# Reading a minibinder interface on a VapC toxin

The surface covered by this binder combines an exposed β-strand near the target's N-terminus, neighbouring loops, and a helical face where leucines lie among arginines and small polar residues. The target is a type II toxin-antitoxin system VapC family toxin from Actinomycetes, and the binder is a 92-residue miniprotein.

Target sequence: MTRFVVDSGAVLRLVETSAEVSSAHELLAPTLLRSQMLSALHEAVHRGDLSVDAGRERLGRVGRLPIRLLGAT

Starting binder: MEKYNILFIEGDRFVIYEADMSEEEAVEFFKRLMRKKHERNQAYFKSLYEQFEKRGIKSKIFEKIYESVENGDDDFTDEERQEVFDLLILLV

Predicted starting complex, target first:
Amino acid sequence: MTRFVVDSGAVLRLVETSAEVSSAHELLAPTLLRSQMLSALHEAVHRGDLSVDAGRERLGRVGRLPIRLLGAT
Amino acid sequence: MEKYNILFIEGDRFVIYEADMSEEEAVEFFKRLMRKKHERNQAYFKSLYEQFEKRGIKSKIFEKIYESVENGDDDFTDEERQEVFDLLILLV
């Protein structure tokens, strides 16, 4: 089991490239990661860098990533 | 002690930094590393809250996510995140 600590930038790149996460890996992130992804994706759509549908799809991919949140009880 | 691989982006590449630390040390290290991004995210949701208040927009789901961000919690489901996303697209 390999532990990777990811921030919002790394996760954004993972969902952008459709990278798969092996079951041999564990993704770890701070508790605010998923709201950071929400704000980042909304801003990208607002800027015109993503379509609404792409933004929604990427947000869904974030929810399906096996991320353990550090600092949660 | 556990081995942590810190993954971040430098230009077009993933970069890995390896460190051995306890889980408690890892939590504190990442809080410090990401403090600016954390503060920026809180300011983002605060700005939206102020905009909604000015416009007279009331949304229970937005209040929930705003409180979670203010408290540093992740107390919302994937469905709730999608609902907030759609709300923001519609209104902002």
């Amino acid at each position: 089991m390999t532990r990777f600590v990811v921030d919002s930038g790394a996760v954004l790149r993972l969902v952008e490239t459709s990278a798969e996460v092996s079951s041999a890996h564990e993704l770890l992130a701070p508790t605010l990661l998923r709201s950071q992804m929400l704000s980042a994706l909304h801003e990208a759509v607002h800027r015109g860098d993503l379509s609404v549908d792409a933004g929604r799809e990427r947000l869904g991919r974030v929810g399906r990533l096996p991320i353990r949140l550090l600092g949660a009880t | 002690m556990e081995k942590y691989n810190i993954l971040f982006i430098e230009g077009d590449r993933f970069v890995i930094y390896e460190a051995d630390m306890s889980e408690e040390e890892a939590v504190e290290f990442f809080k410090r590393l990401m403090r600016k991004k954390h503060e920026r995210n809180q300011a983002y949701f605060k700005s939206l809250y102020e905009q909604f208040e000015k416009r007279g927009i009331k949304s229970k789901i937005f209040e929930k996510i705003y409180e979670s961000v203010e408290n540093g919690d992740d107390d919302f489901t994937d469905e709730e995140r999608q609902e907030v996303f759609d709300l923001l697209i519609l209104l902002v």

Nothing here is measured in an assay: all structures and effects on binding are model predictions. Each mutant is built on the current lead, initially the starting binder, and compared with it. Substitutions always refer to the binder.

## Asn5→Ser and Asp74→Ala

This pair sharply weakens predicted affinity. On the binder's first strand, Ser5 keeps the backbone pairing with target Arg3 and Val5 but loses asparagine's extra hydrogen bond to the Arg3 backbone. In a loop, Ala74 gives up a salt bridge with target Arg34 and touches target Thr31 instead. Either loss could contribute.

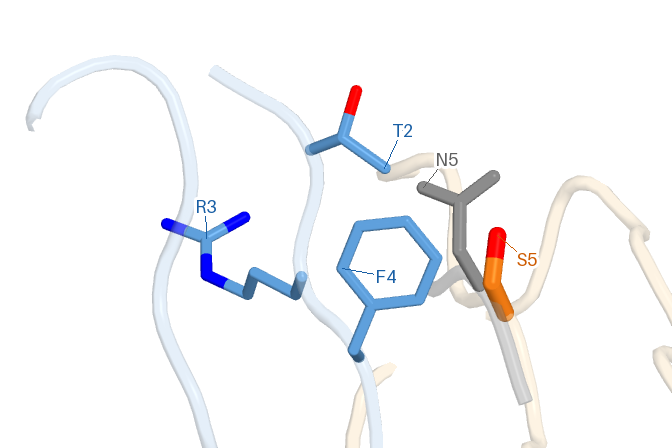
Asn5→Ser beside target Thr2, Arg3 and Phe4, with the old side chain gray, the new one orange and target residues blue. In every panel, a dashed line is a polar contact in that particular model; the discussion ignores those that don't recur across predictions.

## Ile9→Arg and Tyr44→Pro

Carrying these substitutions, the binder is expected to bind far more weakly than the current lead. Ile9 rests against target Ala10 and Arg13; arginine reaches target Glu16 for a salt bridge but brings positive charge close to Arg13. In the first helix, proline removes Tyr44's hydrogen bond to target His42 and may distort the backbone.

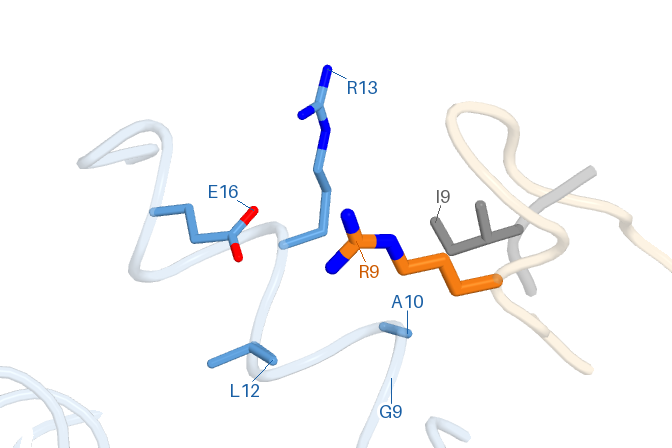
Ile9→Arg with target Gly9, Ala10, Arg13 and Glu16.

## Ile9→Asn, Ile65→Met and Val92→Leu

This mutant's computed affinity seems about the same as the current lead's. Asn9 trades isoleucine's packing for contact with target Gly9 and a backbone hydrogen bond to target Asp7. Met65, in the second helix, reaches target Leu38 more fully, while terminal Leu92 shifts from target His42 to His46. Gains and losses may balance, and the lead is unchanged.

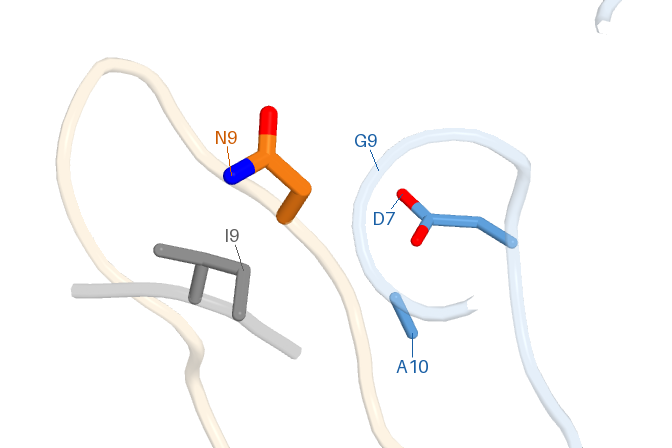
Ile9→Asn near target Asp7, Gly9 and Ala10, with the old binder laid onto the new pose.

## Arg81→Pro and Leu88→Lys

Under these substitutions, predicted affinity falls steeply, and the model cannot place the binder reliably. Both sit in the third helix, where Arg81 lies against target Arg34 and Leu88 against target His42. Proline lacks the backbone NH a helix needs, and lysine puts charge at a hydrophobic contact, so both are plausible causes.

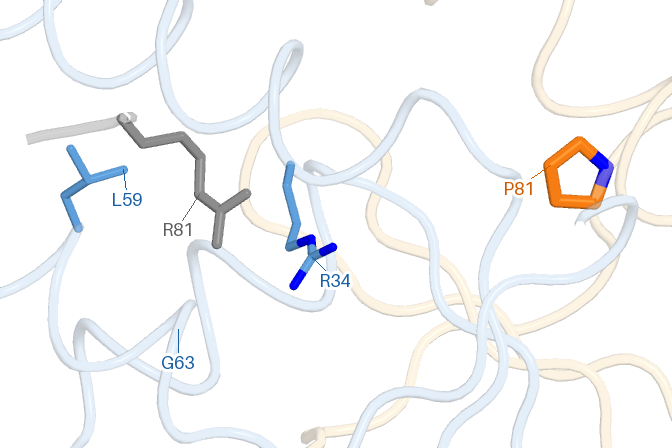
Arg81→Pro near target Arg34, Leu59 and Gly63, with the mutant laid onto the earlier design's pose.

## Glu2→Ser, Val84→Ala and Leu88→Phe

These substitutions greatly weaken modelled affinity. Ser2 replaces a salt bridge to target Arg3 with a hydrogen bond. In the third helix, Ala84 largely loses valine's contact with target Leu38, while Phe88 reaches both Leu38 and target His42. A larger side chain evidently does not rescue this combination, though its separate effect is unknown.

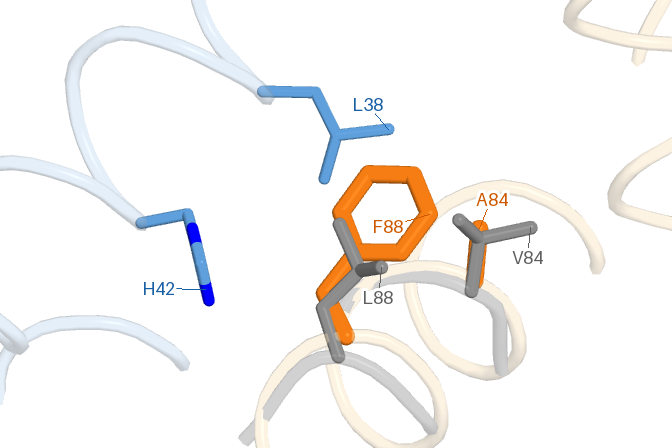
Leu88→Phe and Val84→Ala beside target Leu38 and His42.

## Ile6→Pro and Ile16→Ala

With this pair, the binder is predicted to be much like the current lead, which stays. These strand isoleucines only graze target Val5 and Phe4, respectively, and their replacements make little contact either. Binder Glu2 loses its salt bridge, while binder Tyr17 gains backbone pairing with target Val5. That rearrangement may explain how a proline is tolerated in a strand.

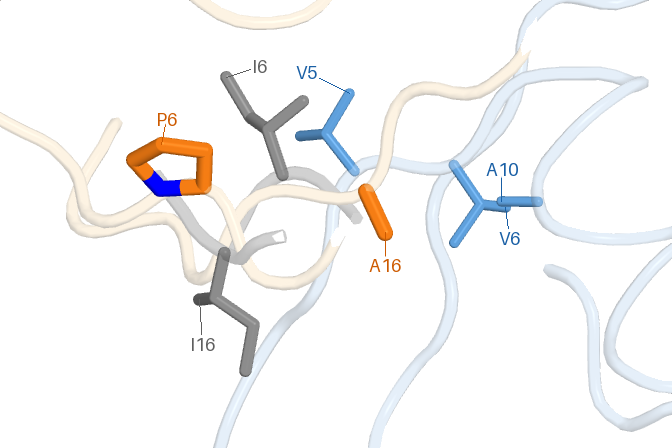
Ile16→Ala and Ile6→Pro near target Val5, Val6 and Ala10, with the old binder laid onto the new pose.

## Tyr44→Ala, Phe45→Arg and Phe85→Tyr

Predicted affinity appears far lower for this mutant, and its placement is uncertain. In the lead, Tyr44 and Phe45 cover the target helix around Ser39, and Phe85 nestles among target Leu38, Leu41, Gly55, Arg56 and Leu59. Alanine removes a ring, arginine introduces charge, and tyrosine adds a hydroxyl to a largely nonpolar site. Any could be costly.

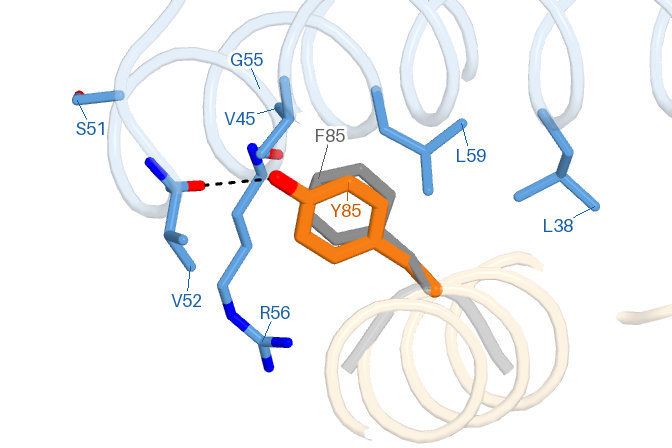
Phe85→Tyr among target Leu38, Val52, Gly55, Arg56 and Leu59.

## Asn41→Asp, Asp86→Ser and Ile89→Ser

Under this set, computed affinity drops heavily and no dependable complex emerges. The lead's Asn41 hydrogen-bonds to target Ser35 and Ser39, Asp86 pairs with target Arg56, and Ile89 contacts target His42, Val45 and Val52. Aspartate cannot donate hydrogen bonds as asparagine does, and the serines offer neither charge nor hydrophobic bulk.

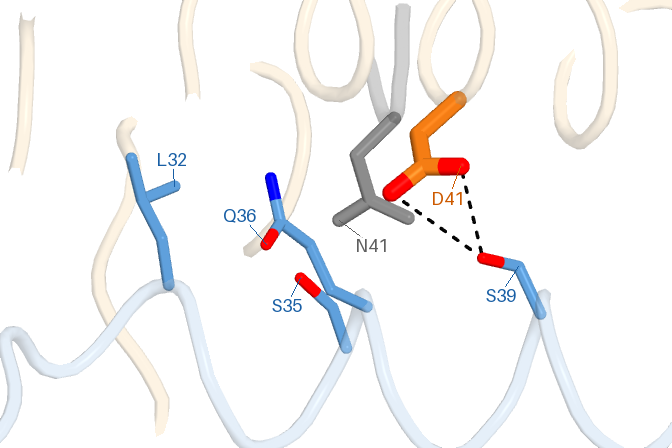
Asn41→Asp with target Leu32, Ser35, Gln36 and Ser39.

## Asn5→Trp, Leu7→Trp and Phe85→Val

This combination severely weakens predicted affinity, leaving the binding geometry unresolved. Asn5 and Leu7 pair with the target's strand, with Leu7 also touching target Val6 and Ala10. Tryptophans may crowd that seam, while valine is probably too short to fill Phe85's site.

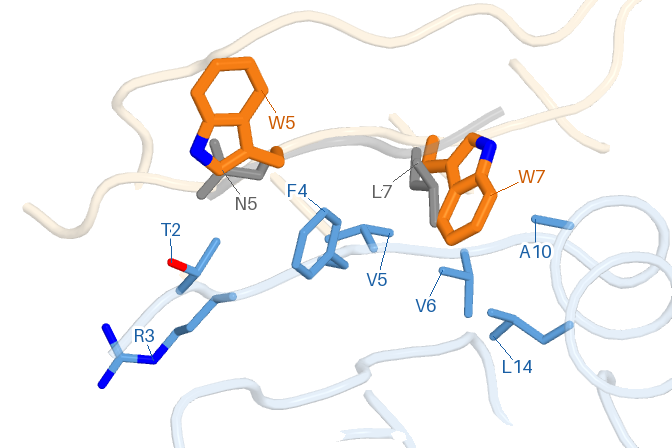
Leu7→Trp and Asn5→Trp along target Thr2 to Val6, Ala10 and Leu14.

## Phe14→Asn, Asn41→Ile and Phe85→Glu

Carrying these, the binder is modelled as much weaker than the current lead, without a trustworthy placement. Phe14, on the second strand, loses the ring that covered target Ala10, Arg13 and Leu14. Ile41 has no side-chain hydrogen bonding to offer, and Glu85 would put a carboxylate among target leucines, usually an expensive arrangement.

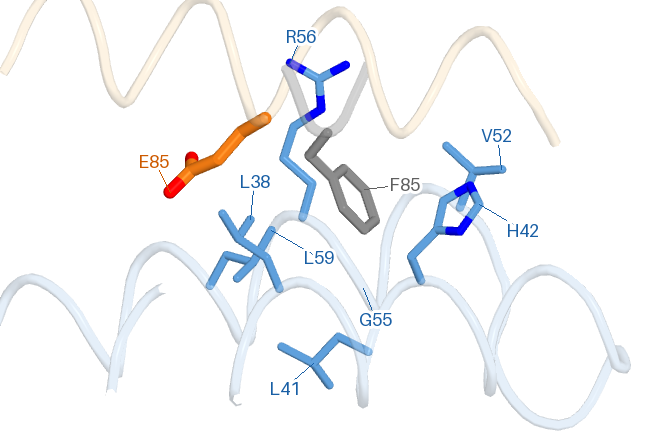
Phe85→Glu among target Leu38, Leu41, Gly55, Arg56 and Leu59.

## Glu2→Lys and His38→Asp

This mutant's predicted affinity is higher than the current lead's. In the first helix, Asp38 keeps histidine's contact with target Leu32 and adds a hydrogen bond to target Gln36. Binder Gln42 and Arg81 also gain packing. Lys2 exchanges a salt bridge with target Arg3 for like-charge proximity, so that bridge appears dispensable. The new hydrogen bond is a plausible source of the gain, but it is not tested alone. Both substitutions enter the new lead.

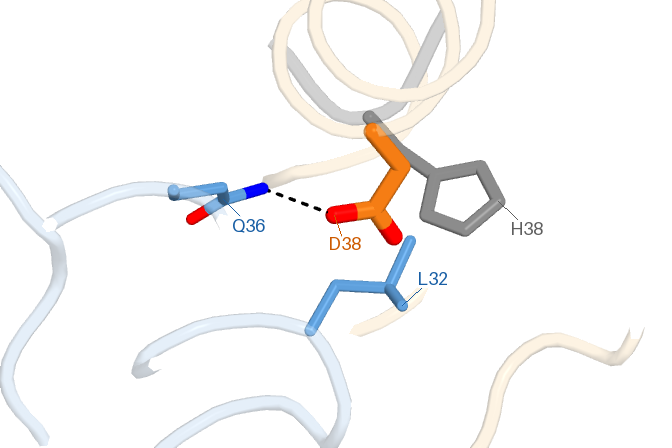
His38→Asp beside target Leu32 and Gln36.

## Lys3→Gln, Tyr44→Leu and Asp74→Asn

Under these changes, expected affinity goes far down, and the model finds no convincing complex. Lys3 only brushes target Arg3, so suspicion falls on the others. Leu44 cannot supply tyrosine's hydrogen bond to target His42, and Asn74 keeps roughly aspartate's shape without the charge that pairs with target Arg34.

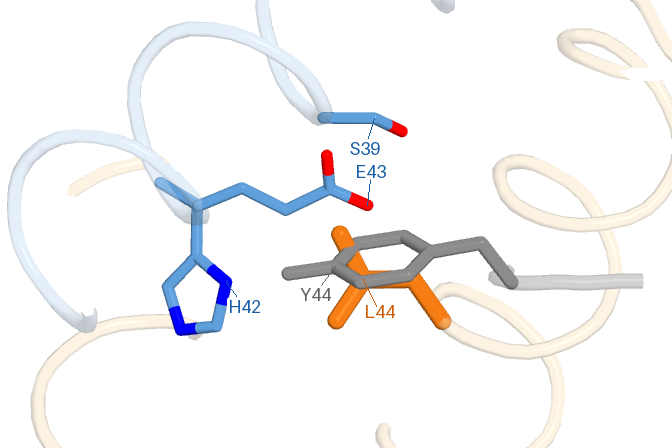
Tyr44→Leu with target Ser39, His42 and Glu43.

## Phe30→Met, Asp78→Tyr and Arg81→Leu

This set markedly weakens computed affinity. Met30, in the first helix, leaves target Leu70 and spreads over target Val5, Val6, Asp7 and Pro30. Tyr78 adds packing against target Arg34 but removes a nearby negative charge, while Leu81 removes a positive one and loses target Leu59. Binder Asp38 also loses its contacts. The new packing does not compensate, and no single cause stands out.

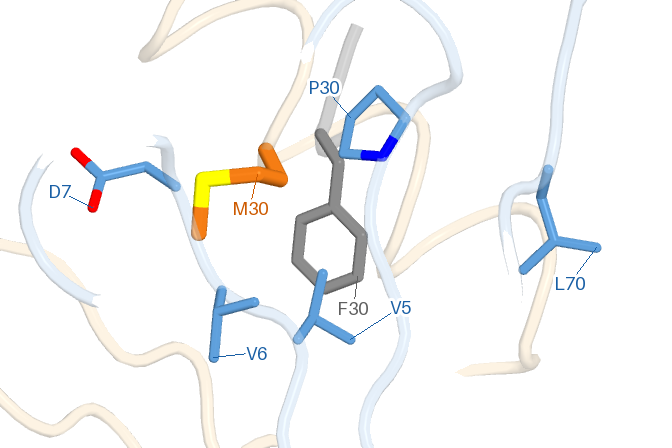
Phe30→Met among target Val5, Val6, Asp7, Pro30 and Leu70.

## Asp73→Glu, Arg81→Gln and Asp86→Ser

With these substitutions, the binder is predicted to be far weaker than the current lead. Loop position 73 stays marginal. Gln81 hydrogen-bonds to the backbone of target Arg34 and keeps its leucine contacts, while Ser86 reduces the salt bridge with target Arg56 to a hydrogen bond. That lost charge pairing may matter, as may the contacts with target Arg13 lost by binder Gly11 and Asp12.

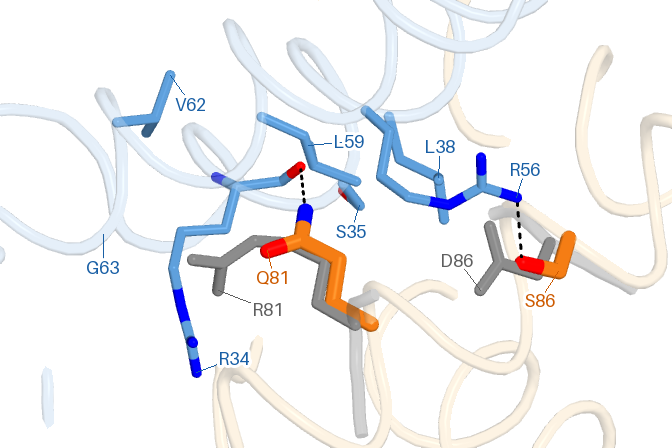
Arg81→Gln and Asp86→Ser near target Arg34, Leu38, Arg56 and Leu59.

## Gln42→Arg, Phe45→Leu and Asp73→Leu

This mutant's modelled affinity looks much lower than the current lead's. Arg42 loses glutamine's contact with target Leu32. Where Phe45 lay against target Ser35 and Leu38, leucine merely skims Ser35, and Leu73 remains peripheral. Hydrophobic character alone may be insufficient at position 45 without the ring's reach.

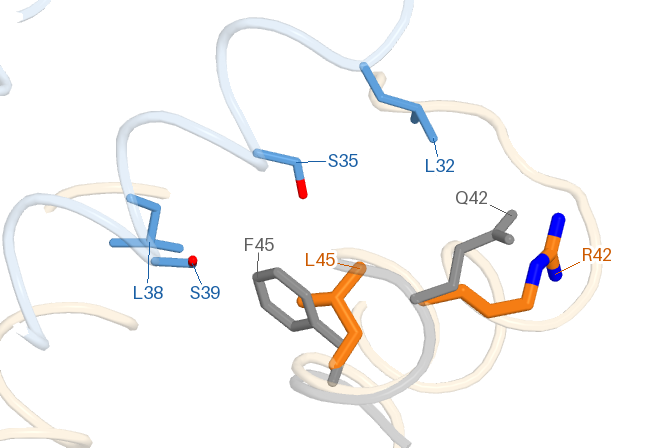
Phe45→Leu and Gln42→Arg near target Leu32, Ser35, Leu38 and Ser39.

## Asn5→Phe, Ile6→Leu and Phe14→Gly

Under these substitutions, predicted affinity holds about steady, and the lead stays. Phe5 preserves the strand pairing and adds contact with target Thr2, while Leu6 still touches target Val5. Gly14 gives up all of phenylalanine's packing, but binder Leu7 and Ile9 gain backbone hydrogen bonds to target Asp7. Neither the Asn5 nor the Phe14 side chain seems essential in this setting.

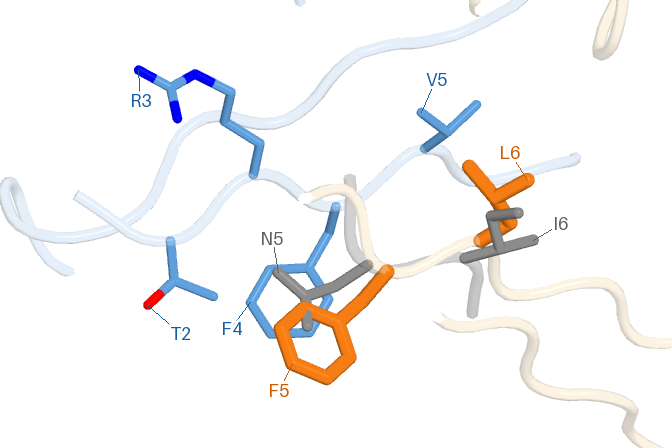
Asn5→Phe and Ile6→Leu along target Thr2, Arg3, Phe4 and Val5.

## Asn5→Thr, Asp74→Ser and Gln82→Glu

These changes weaken predicted affinity. Thr5 retains the strand pairing. Ser74 hydrogen-bonds to the backbone of target Thr31 but forfeits the salt bridge with target Arg34. Glu82, in the third helix, loses glutamine's hydrogen bond to the backbone of target Arg56, consistent with a carboxylate's inability to donate one.

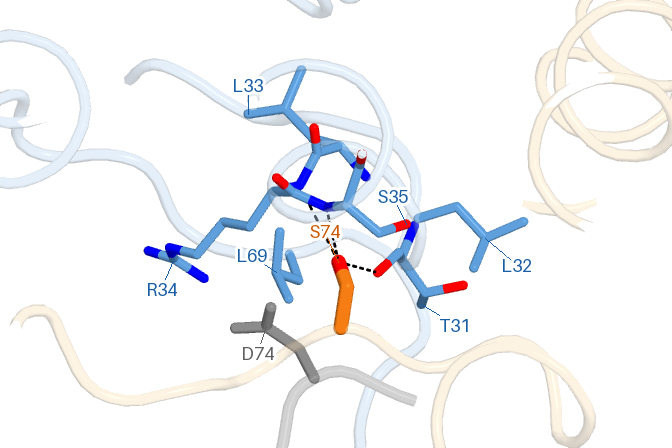
Asp74→Ser near target Thr31, Leu32, Arg34, Ser35 and Leu69.

## Leu7→Ile, Phe8→Ile and Arg81→Leu

Carrying these, the binder is predicted to be stronger than the current lead. Ile7 extends the backbone pairing to target Asp7, and Ile8 touches Asp7 where phenylalanine made no lasting contact. β-branched residues favor strands, although similar contacts appear in mutants that do not improve. Leu81 keeps the packing against target Arg34, Leu38 and Leu59 without the like charge. It also occurs in a much poorer mutant, so the credit belongs to the combination, which is carried forward.

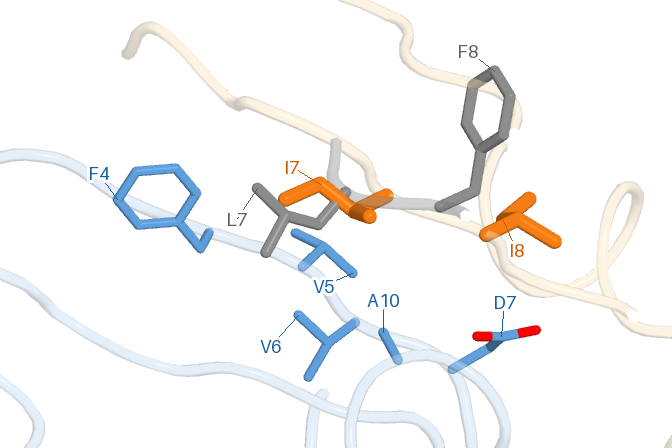
Leu7→Ile and Phe8→Ile along target Phe4, Val5, Val6, Asp7 and Ala10.

## The final design

The best design combines Glu2→Lys, Leu7→Ile, Phe8→Ile, His38→Asp and Arg81→Leu. It is predicted to bind far better than the starting binder, with a confidently modelled interface.

Final binder: MKKYNIIIIEGDRFVIYEADMSEEEAVEFFKRLMRKKDERNQAYFKSLYEQFEKRGIKSKIFEKIYESVENGDDDFTDEELQEVFDLLILLV

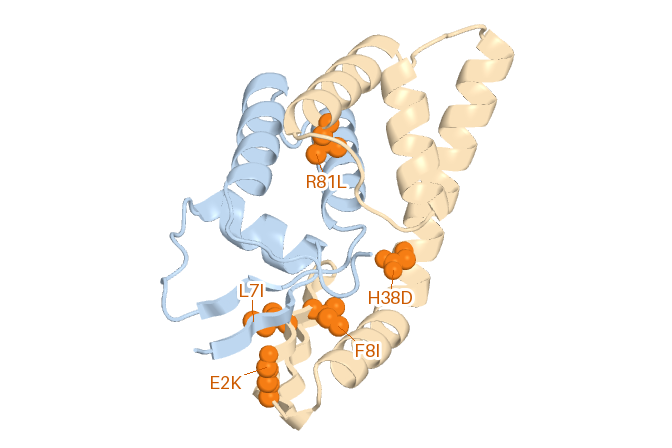
The whole final complex, with the target pale blue, the binder pale orange and side chains that differ from the start as orange spheres.

## What this target wants from a binder

The predictions favor a strand that pairs with the target from Arg3 to Asp7, with isoleucines at binder positions 7 and 8. Side-chain identity looks more flexible at binder positions 2, 5, 6 and 14.

On the helical face, they favor aromatic Tyr44, Phe45 and Phe85, supported by aliphatic Leu81, Val84, Leu88 and Ile89, covering the region around target Leu38, His42 and Leu59. Binder Asp74 and Asp86 supply negative charge for target Arg34 and Arg56, while binder Asp38, Asn41 and Gln82 hydrogen-bond to target Gln36, Ser35 and the Arg56 backbone, respectively.

The predictions disfavor proline in the contacting helices, charged or smaller side chains at the hydrophobic contacts, and neutral replacements for Asp74 or Asp86. Because every mutant changes several positions, these preferences are inferences from combinations.